Interviewer: What surface does the binder cover? The target is a probable endopeptidase p60 from Clavibacter sp., possibly just one domain, and the binder is a 69-residue minibinder.

The target sequence is MAFAKKQVLARKPYVWGDEGPNTFDCSGLVYAAYRSAGLGWPNWDRLNSSLYFSYTKHVPLSQLEPGDLLFYSYKGTVNTIHHISIYAGNGMMWEANSKDKGLLFSNIYSVKGLMPYGGRV

The starting design is QPRFSLEELARGFMNDQPFDPNDPAEIAAAYRNAARYLRRQLGPGISDEEIYAELDRLLPELRELRAAQ

Modelled complex:
């Protein structure tokens, strides 16, 4: 979490396919944040949003803890997941949103299609 | 962990990119970024021909998904 906050406050740019150190996409920010903390599974893979959903423990939104992952989909299905973020607590998240919006600290409902389960690494 | 397929990697990565799927320049940029990622993940056994064929298959599906938003 500290890593993601630092990148947001530094106003690091959003770039497709990037995972740091200077530019990030949504799943790239997740990858880099967990790698910087020495967390995740051995060899912590650089995955996309839907694969992070498939390989994390699913947690109801009511039981989210800071550091848990949030997922967003077009149709409520795993193969339509298009965005991932890091829960910050208090209904807020750290995210690398888009080229236009950049990296943000935002409300978890500010992006459409929030899945009813988060992911715990 | 199980190996990730071309389809899983390509679909997820393309869904994650908020490019305009009706703008040829943005499509080209998204394809270049996806191909770089796919070569890195799948290694030397995957050809550019296979990669770009999969991206071409996915693009119409993505257009429909984003148009419904």
């Amino acid at each position: 979490m500290a890593f993601a906050k630092k990148q947001v406050l530094a106003r690091k740019p959003y770039v497709w396919g990037d995972e740091g150190p200077n530019t990030f996409d949504c799943s790239g920010l997740v990858y880099a944040a967990y790698r910087s903390a020495g967390l995740g599974w051995p060899n912590w893979d650089r995955l996309n949003s839907s694969l992070y959903f498939s390989y994390t423990k699913h947690v109801p939104l009511s039981q989210l803890e800071p550091g848990d992952l949030l997922f967003y989909s077009y149709k409520g299905t795993v193969n339509t997941i298009h965005h991932i973020s890091i829960y910050a607590g208090n209904g807020m998240m750290w995210e690398a949103n888009s080229k236009d919006k950049g990296l943000l600290f935002s409300n978890i409902y500010s992006v459409k299609g929030l899945m009813p389960y988060g992911g715990r690494v | 962990q199980p190996r990730f397929s071309l389809e899983e990697l390509a679909r997820g990565f393309m869904n994650d990119q908020p490019f305009d799927p009706n703008d040829p320049a943005e499509i080209a940029a998204a394809y270049r970024n996806a191909a770089r990622y796919l070569r890195r993940q799948l290694g030397p056994g995957i050809s550019d021909e296979e990669i770009y064929a999969e991206l071409d298959r996915l693009l119409p599906e993505l257009r429909e998904l984003r148009a419904a938003q």

Designer: Mostly loops, with parts of helices and strands. On the target, the binder's first helix lies across N48, S49, L51, N79 and H82, its second runs past W16 and R46, and its third meets Y74. Every structure and outcome here is a computational prediction, not a measurement.

Interviewer: The first candidate is E26G, in the binder's second helix. What does the glutamate touch?

Designer: Nothing consistently on the target. Predicted binding is essentially unchanged, so the starting design remains the baseline. Glycine only grazes target W16, and the acidic side chain seems dispensable.

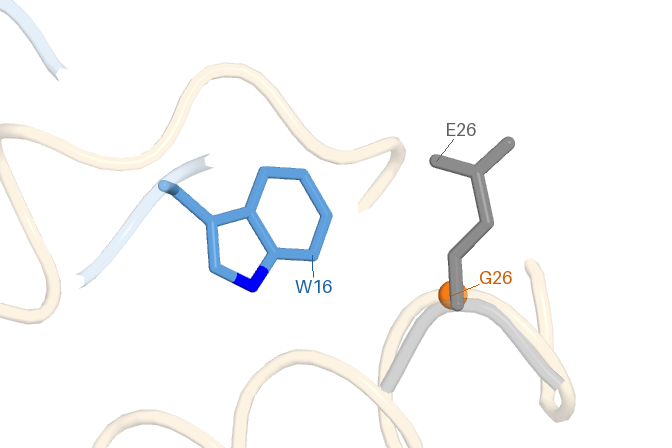
E26G beside target W16, with the old side chain in gray, the new one in orange and target residues in blue. In every panel, a dashed line is a polar contact in that particular model; a bond that most other predictions lack is treated as absent in the text.

Interviewer: What about N15E, in the first helix?

Designer: Binder N15 hydrogen-bonds to the backbone of target N79 and rests against target H82. The substitution is expected to reduce affinity. Glutamate keeps the H82 contact but loses the hydrogen bond, and binder R11 leaves N79. An amide can donate a hydrogen bond and a carboxylate cannot, which may be the difference.

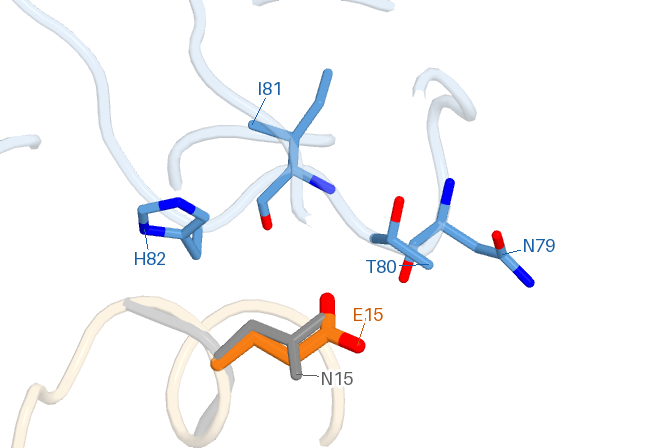
N15E with target N79, T80, I81 and H82.

Interviewer: And the opposite charge, N15K?

Designer: It replaces the same amide against N79 and H82, and it too is expected to be a weaker binder. Its placement on the target is uncertain. Since both charges fare worse, the site probably suits a short, neutral polar group.

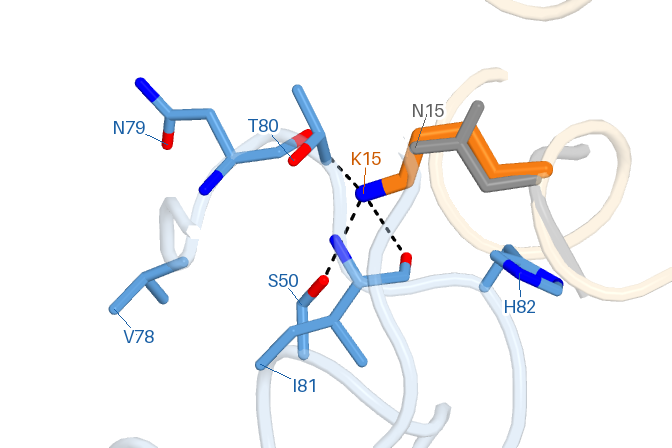
N15K with target S50 and the stretch from V78 to H82.

Interviewer: How does E26R fare?

Designer: The glutamate has no lasting target contact, yet predicted binding is greatly reduced. No reliable pose emerges, so contacts cannot explain this. As glycine is tolerated, I suspect the added bulk or positive charge more than the missing acid.

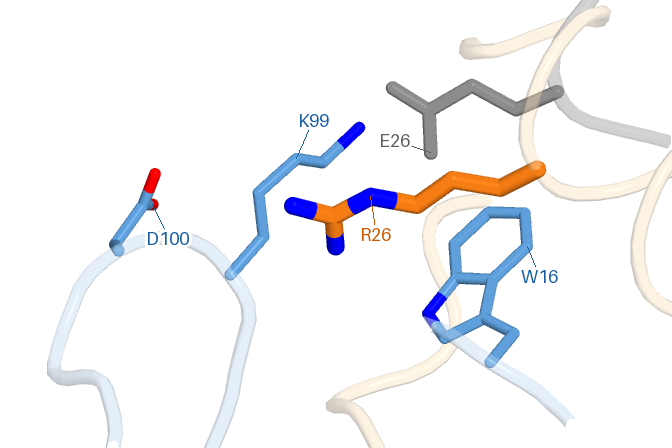
E26R laid onto the baseline's pose, with target W16, K99 and D100.

Interviewer: What happens with R11M, in the first helix?

Designer: Binder R11 lies against target N79. Methionine is expected to reduce affinity sharply, and the binder no longer has a well-defined placement. Arginine's charged tip may suit this polar edge or support the binder's own fold, but that is conjecture.

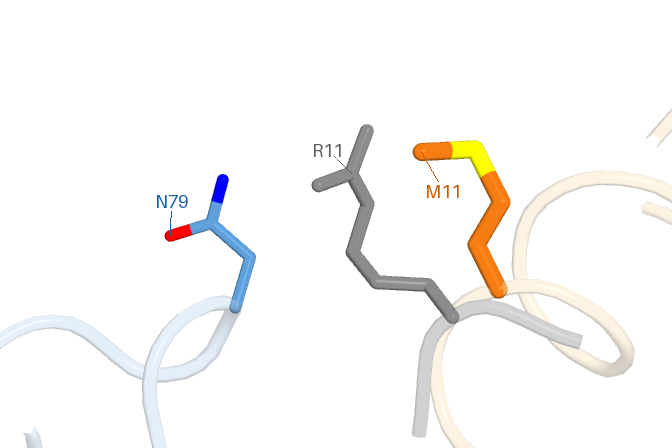
R11M beside target N79.

Interviewer: And A29I, in the second helix?

Designer: The alanine just brushes target W16. Predicted binding stays about level, and the baseline stands. Isoleucine makes fuller contact with the tryptophan, and binder Q17 gains a hydrogen bond to target D25, so added contacts alone need not mean a predicted gain.

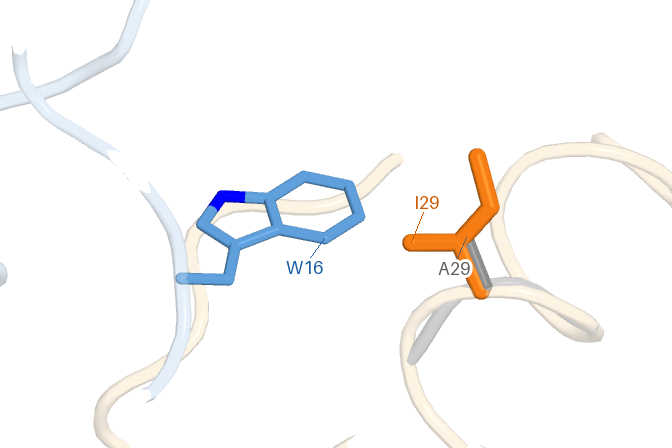
A29I beside target W16.

Interviewer: What does E61Q do in the third helix?

Designer: Binder E61 makes no regular contact with the target, and the substitution is expected to leave affinity much as it is. Glutamine also stays clear, so this charge probably matters little.

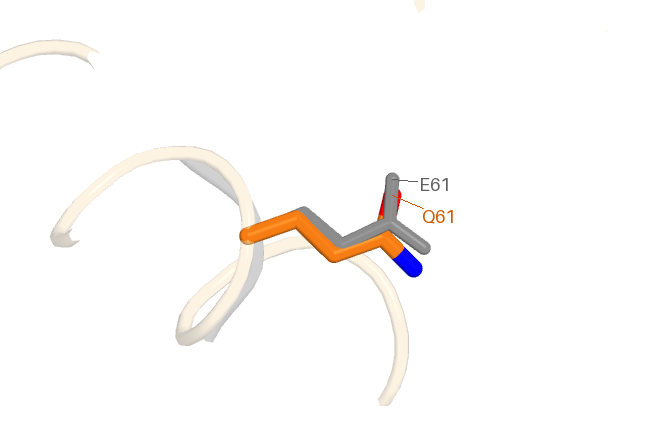
E61Q, with no target residue close enough to be drawn.

Interviewer: And R66K, in the same helix?

Designer: Binder R66 leans on target Y74 and hydrogen-bonds to it. Predicted binding is about the same, and the baseline keeps arginine. Lysine preserves both interactions, presumably because it also offers a long stem ending in a hydrogen-bond donor.

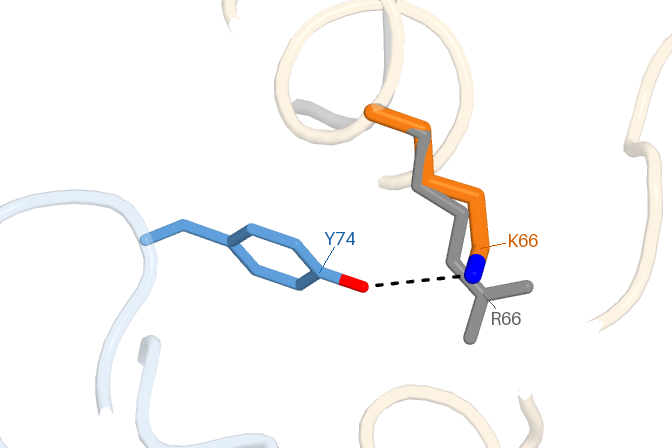
R66K beside target Y74.

Interviewer: What about D16L, in the first helix?

Designer: Binder D16 sits against target C26 and S49, hydrogen-bonding to the serine's side chain and backbone. This candidate is expected to be a weaker binder. Leucine touches target W16, N48, S49 and H82 but cannot form those bonds. Binder Y37 and Q69 gain contacts, while binder F4 leaves target L47 and Y55, and binder E8 leaves target L51. The pocket probably needs a polar partner more than extra hydrophobic surface.

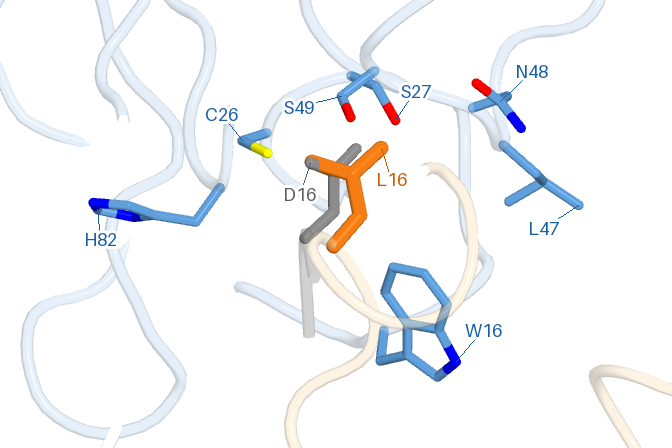
D16L with target W16, C26, S27, L47, N48, S49 and H82.

Interviewer: How does Q41H, in the second helix, compare?

Designer: Binder Q41 hydrogen-bonds to the backbone of target R46. Predicted binding is improved, and this candidate becomes the baseline. Histidine keeps the bond and also lies against R46, while binder Y37 gains a hydrogen bond to the backbone of target N48. The flat ring likely adds packing without giving up the polar interaction.

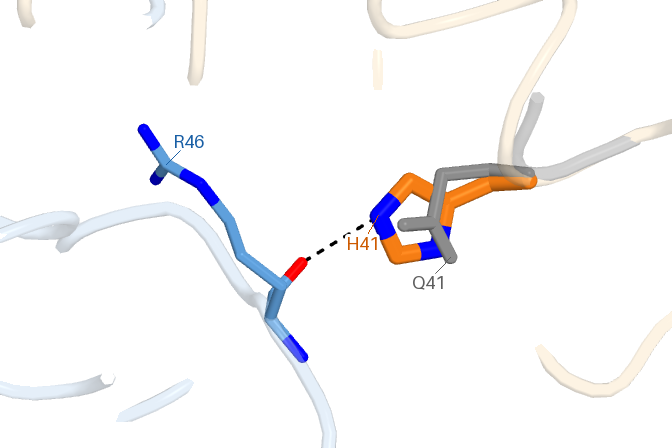
Q41H beside target R46.

Interviewer: On that baseline, what does Y37D do?

Designer: It removes the tyrosine that bonds to the backbone of target N48, and is expected to reduce affinity. Aspartate makes no lasting contact, probably because it is too short. Binder F13 now touches N48, but binder E8 loses target N48 and L51, and the salt bridge from binder R3 to target D45 disappears. The baseline keeps tyrosine.

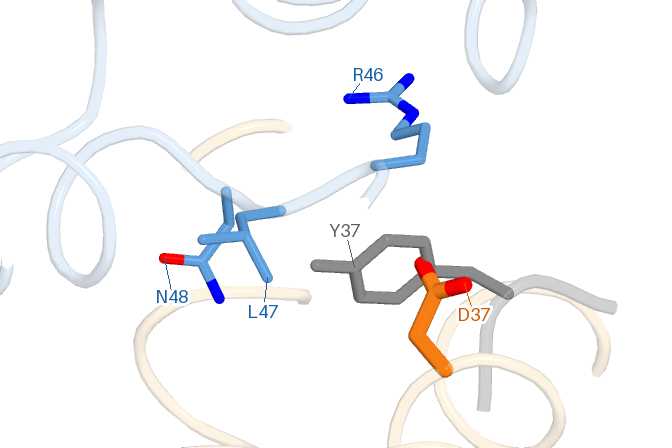
Y37D with target R46, L47 and N48.

Interviewer: And P18F, in the loop after the first helix?

Designer: Binder P18 nestles against target Y14, W16 and S98. The candidate is expected to be a much weaker binder. Of those partners, phenylalanine keeps only S98. Binder E8 also loses its backbone bond to target N48, though binder Y37 picks up target L47. Proline's compact ring probably fits the space and holds the loop in shape.

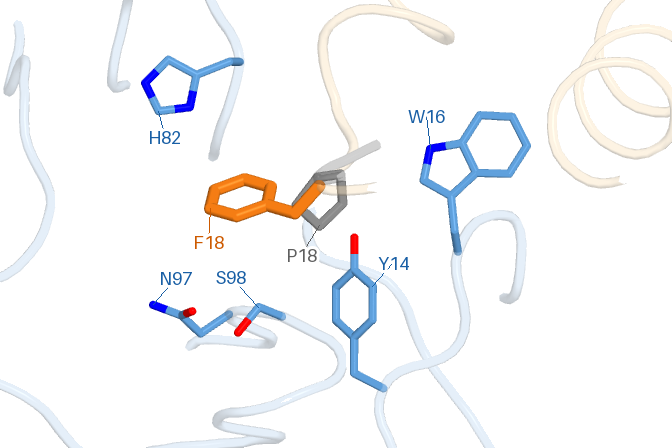
P18F with target Y14, W16, H82, N97 and S98.

Interviewer: What about F13N, in the first helix?

Designer: Binder F13 rests on target G17. Predicted binding is strongly reduced, with no dependable pose to inspect. Glycine leaves its backbone exposed for a flat ring to cover, and a small polar amide may be a poor replacement.

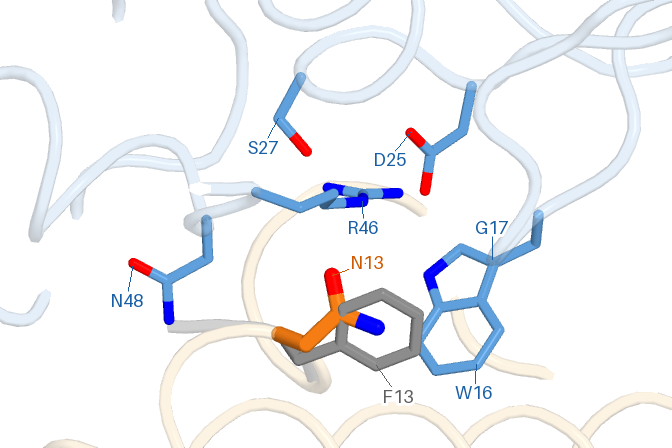
F13N with target W16, G17, D25, S27, R46 and N48.

Interviewer: How does A30I, in the second helix, turn out?

Designer: The alanine already contacts target W16. Isoleucine is expected to enhance affinity, so it joins H41 in the baseline. It stays against W16, and binder Q17 gains hydrogen bonds to target Y14 and D25. The larger hydrophobic group may fit the tryptophan more snugly and steady the nearby binder loop.

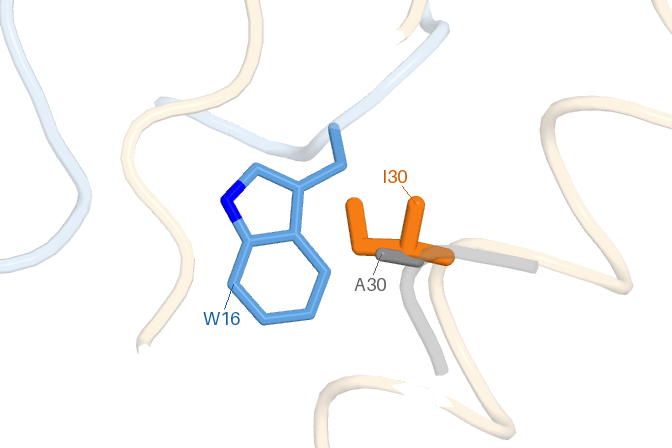
A30I beside target W16.

Interviewer: And L38I, further along that helix?

Designer: Binder L38 has no consistent target partner. The candidate is expected to be a stronger binder and becomes the baseline. Isoleucine stays off the target too. Binder Q69 gains a backbone hydrogen bond with target K112, while binder F4, L9 and R36 lose contacts with target D45, L51 and D18, respectively. These changes don't explain the gain, though altered packing within the binder might.

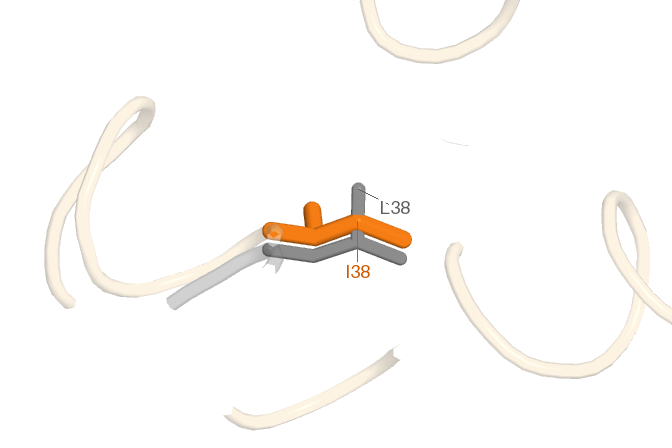
L38I, with no target residue close enough to be drawn.

Interviewer: What does L62T do in the third helix?

Designer: The leucine only skims target Y74. Predicted binding hardly moves, and the baseline stays. Threonine makes no regular target contact, and binder R66 no longer leans on Y74. Binder F4 and R36 regain target D45 and D18, and binder Y37 settles against target N48, so gains and losses may cancel.

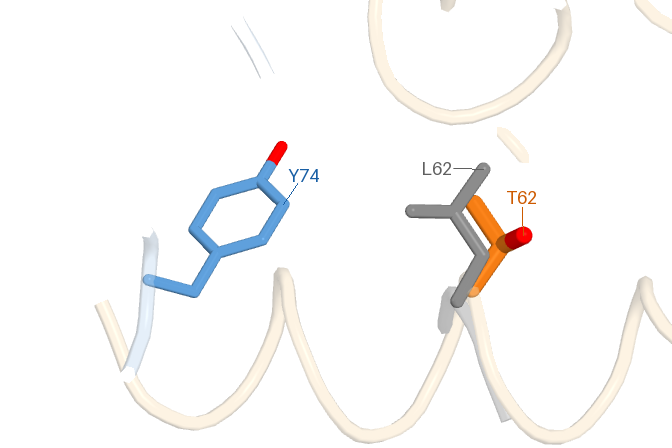
L62T beside target Y74.

Interviewer: And F13S?

Designer: It takes away the ring covering target G17 and is expected to reduce affinity greatly. Serine only grazes target W16 and N48. Hydrogen bonds from binder Q17, Y37 and Q69 to target D25, N48 and K112, respectively, are lost. Together with the asparagine result, this suggests that a large hydrophobic side chain here supports the wider interface.

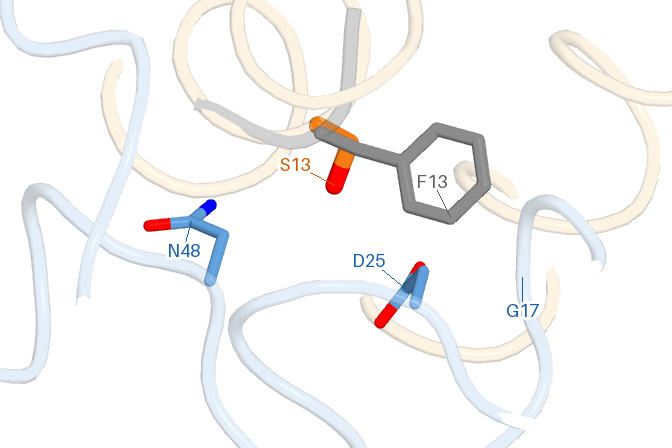
F13S with target G17, D25 and N48.

Interviewer: Which design comes out best overall?

Designer: The one carrying Q41H, A30I and L38I. It is expected to be a much stronger binder than the starting design, and its interface is predicted with confidence.

Its sequence is QPRFSLEELARGFMNDQPFDPNDPAEIAAIYRNAARYIRRHLGPGISDEEIYAELDRLLPELRELRAAQ

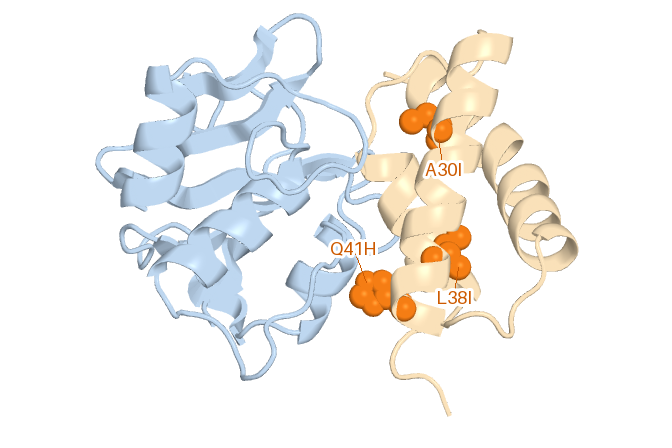
The whole final complex, with the target in pale blue, the binder in pale orange and the side chains that differ from the start as orange spheres.

Interviewer: So what does this target want from a binder?

Designer: The predictions favor hydrophobic shapes around target W16 and G17: phenylalanine at binder position 13, proline at 18 and isoleucine at 30. Beside these, they favor short polar side chains, with binder D16 bonding to target S27 and S49, and binder N15 to the backbone of target N79, where binder R11 also rests. Along target R46 to N48, they favor rings that can hydrogen-bond, as binder Y37 and H41 do. Isoleucine is preferred at binder position 38, apparently for indirect reasons, and either arginine or lysine at 66 serves against target Y74.

On the binder, they argue against small polar residues at 13, a charge at 15, leucine at 16, a bulky aromatic at 18, methionine at 11, arginine at 26 and aspartate at 37.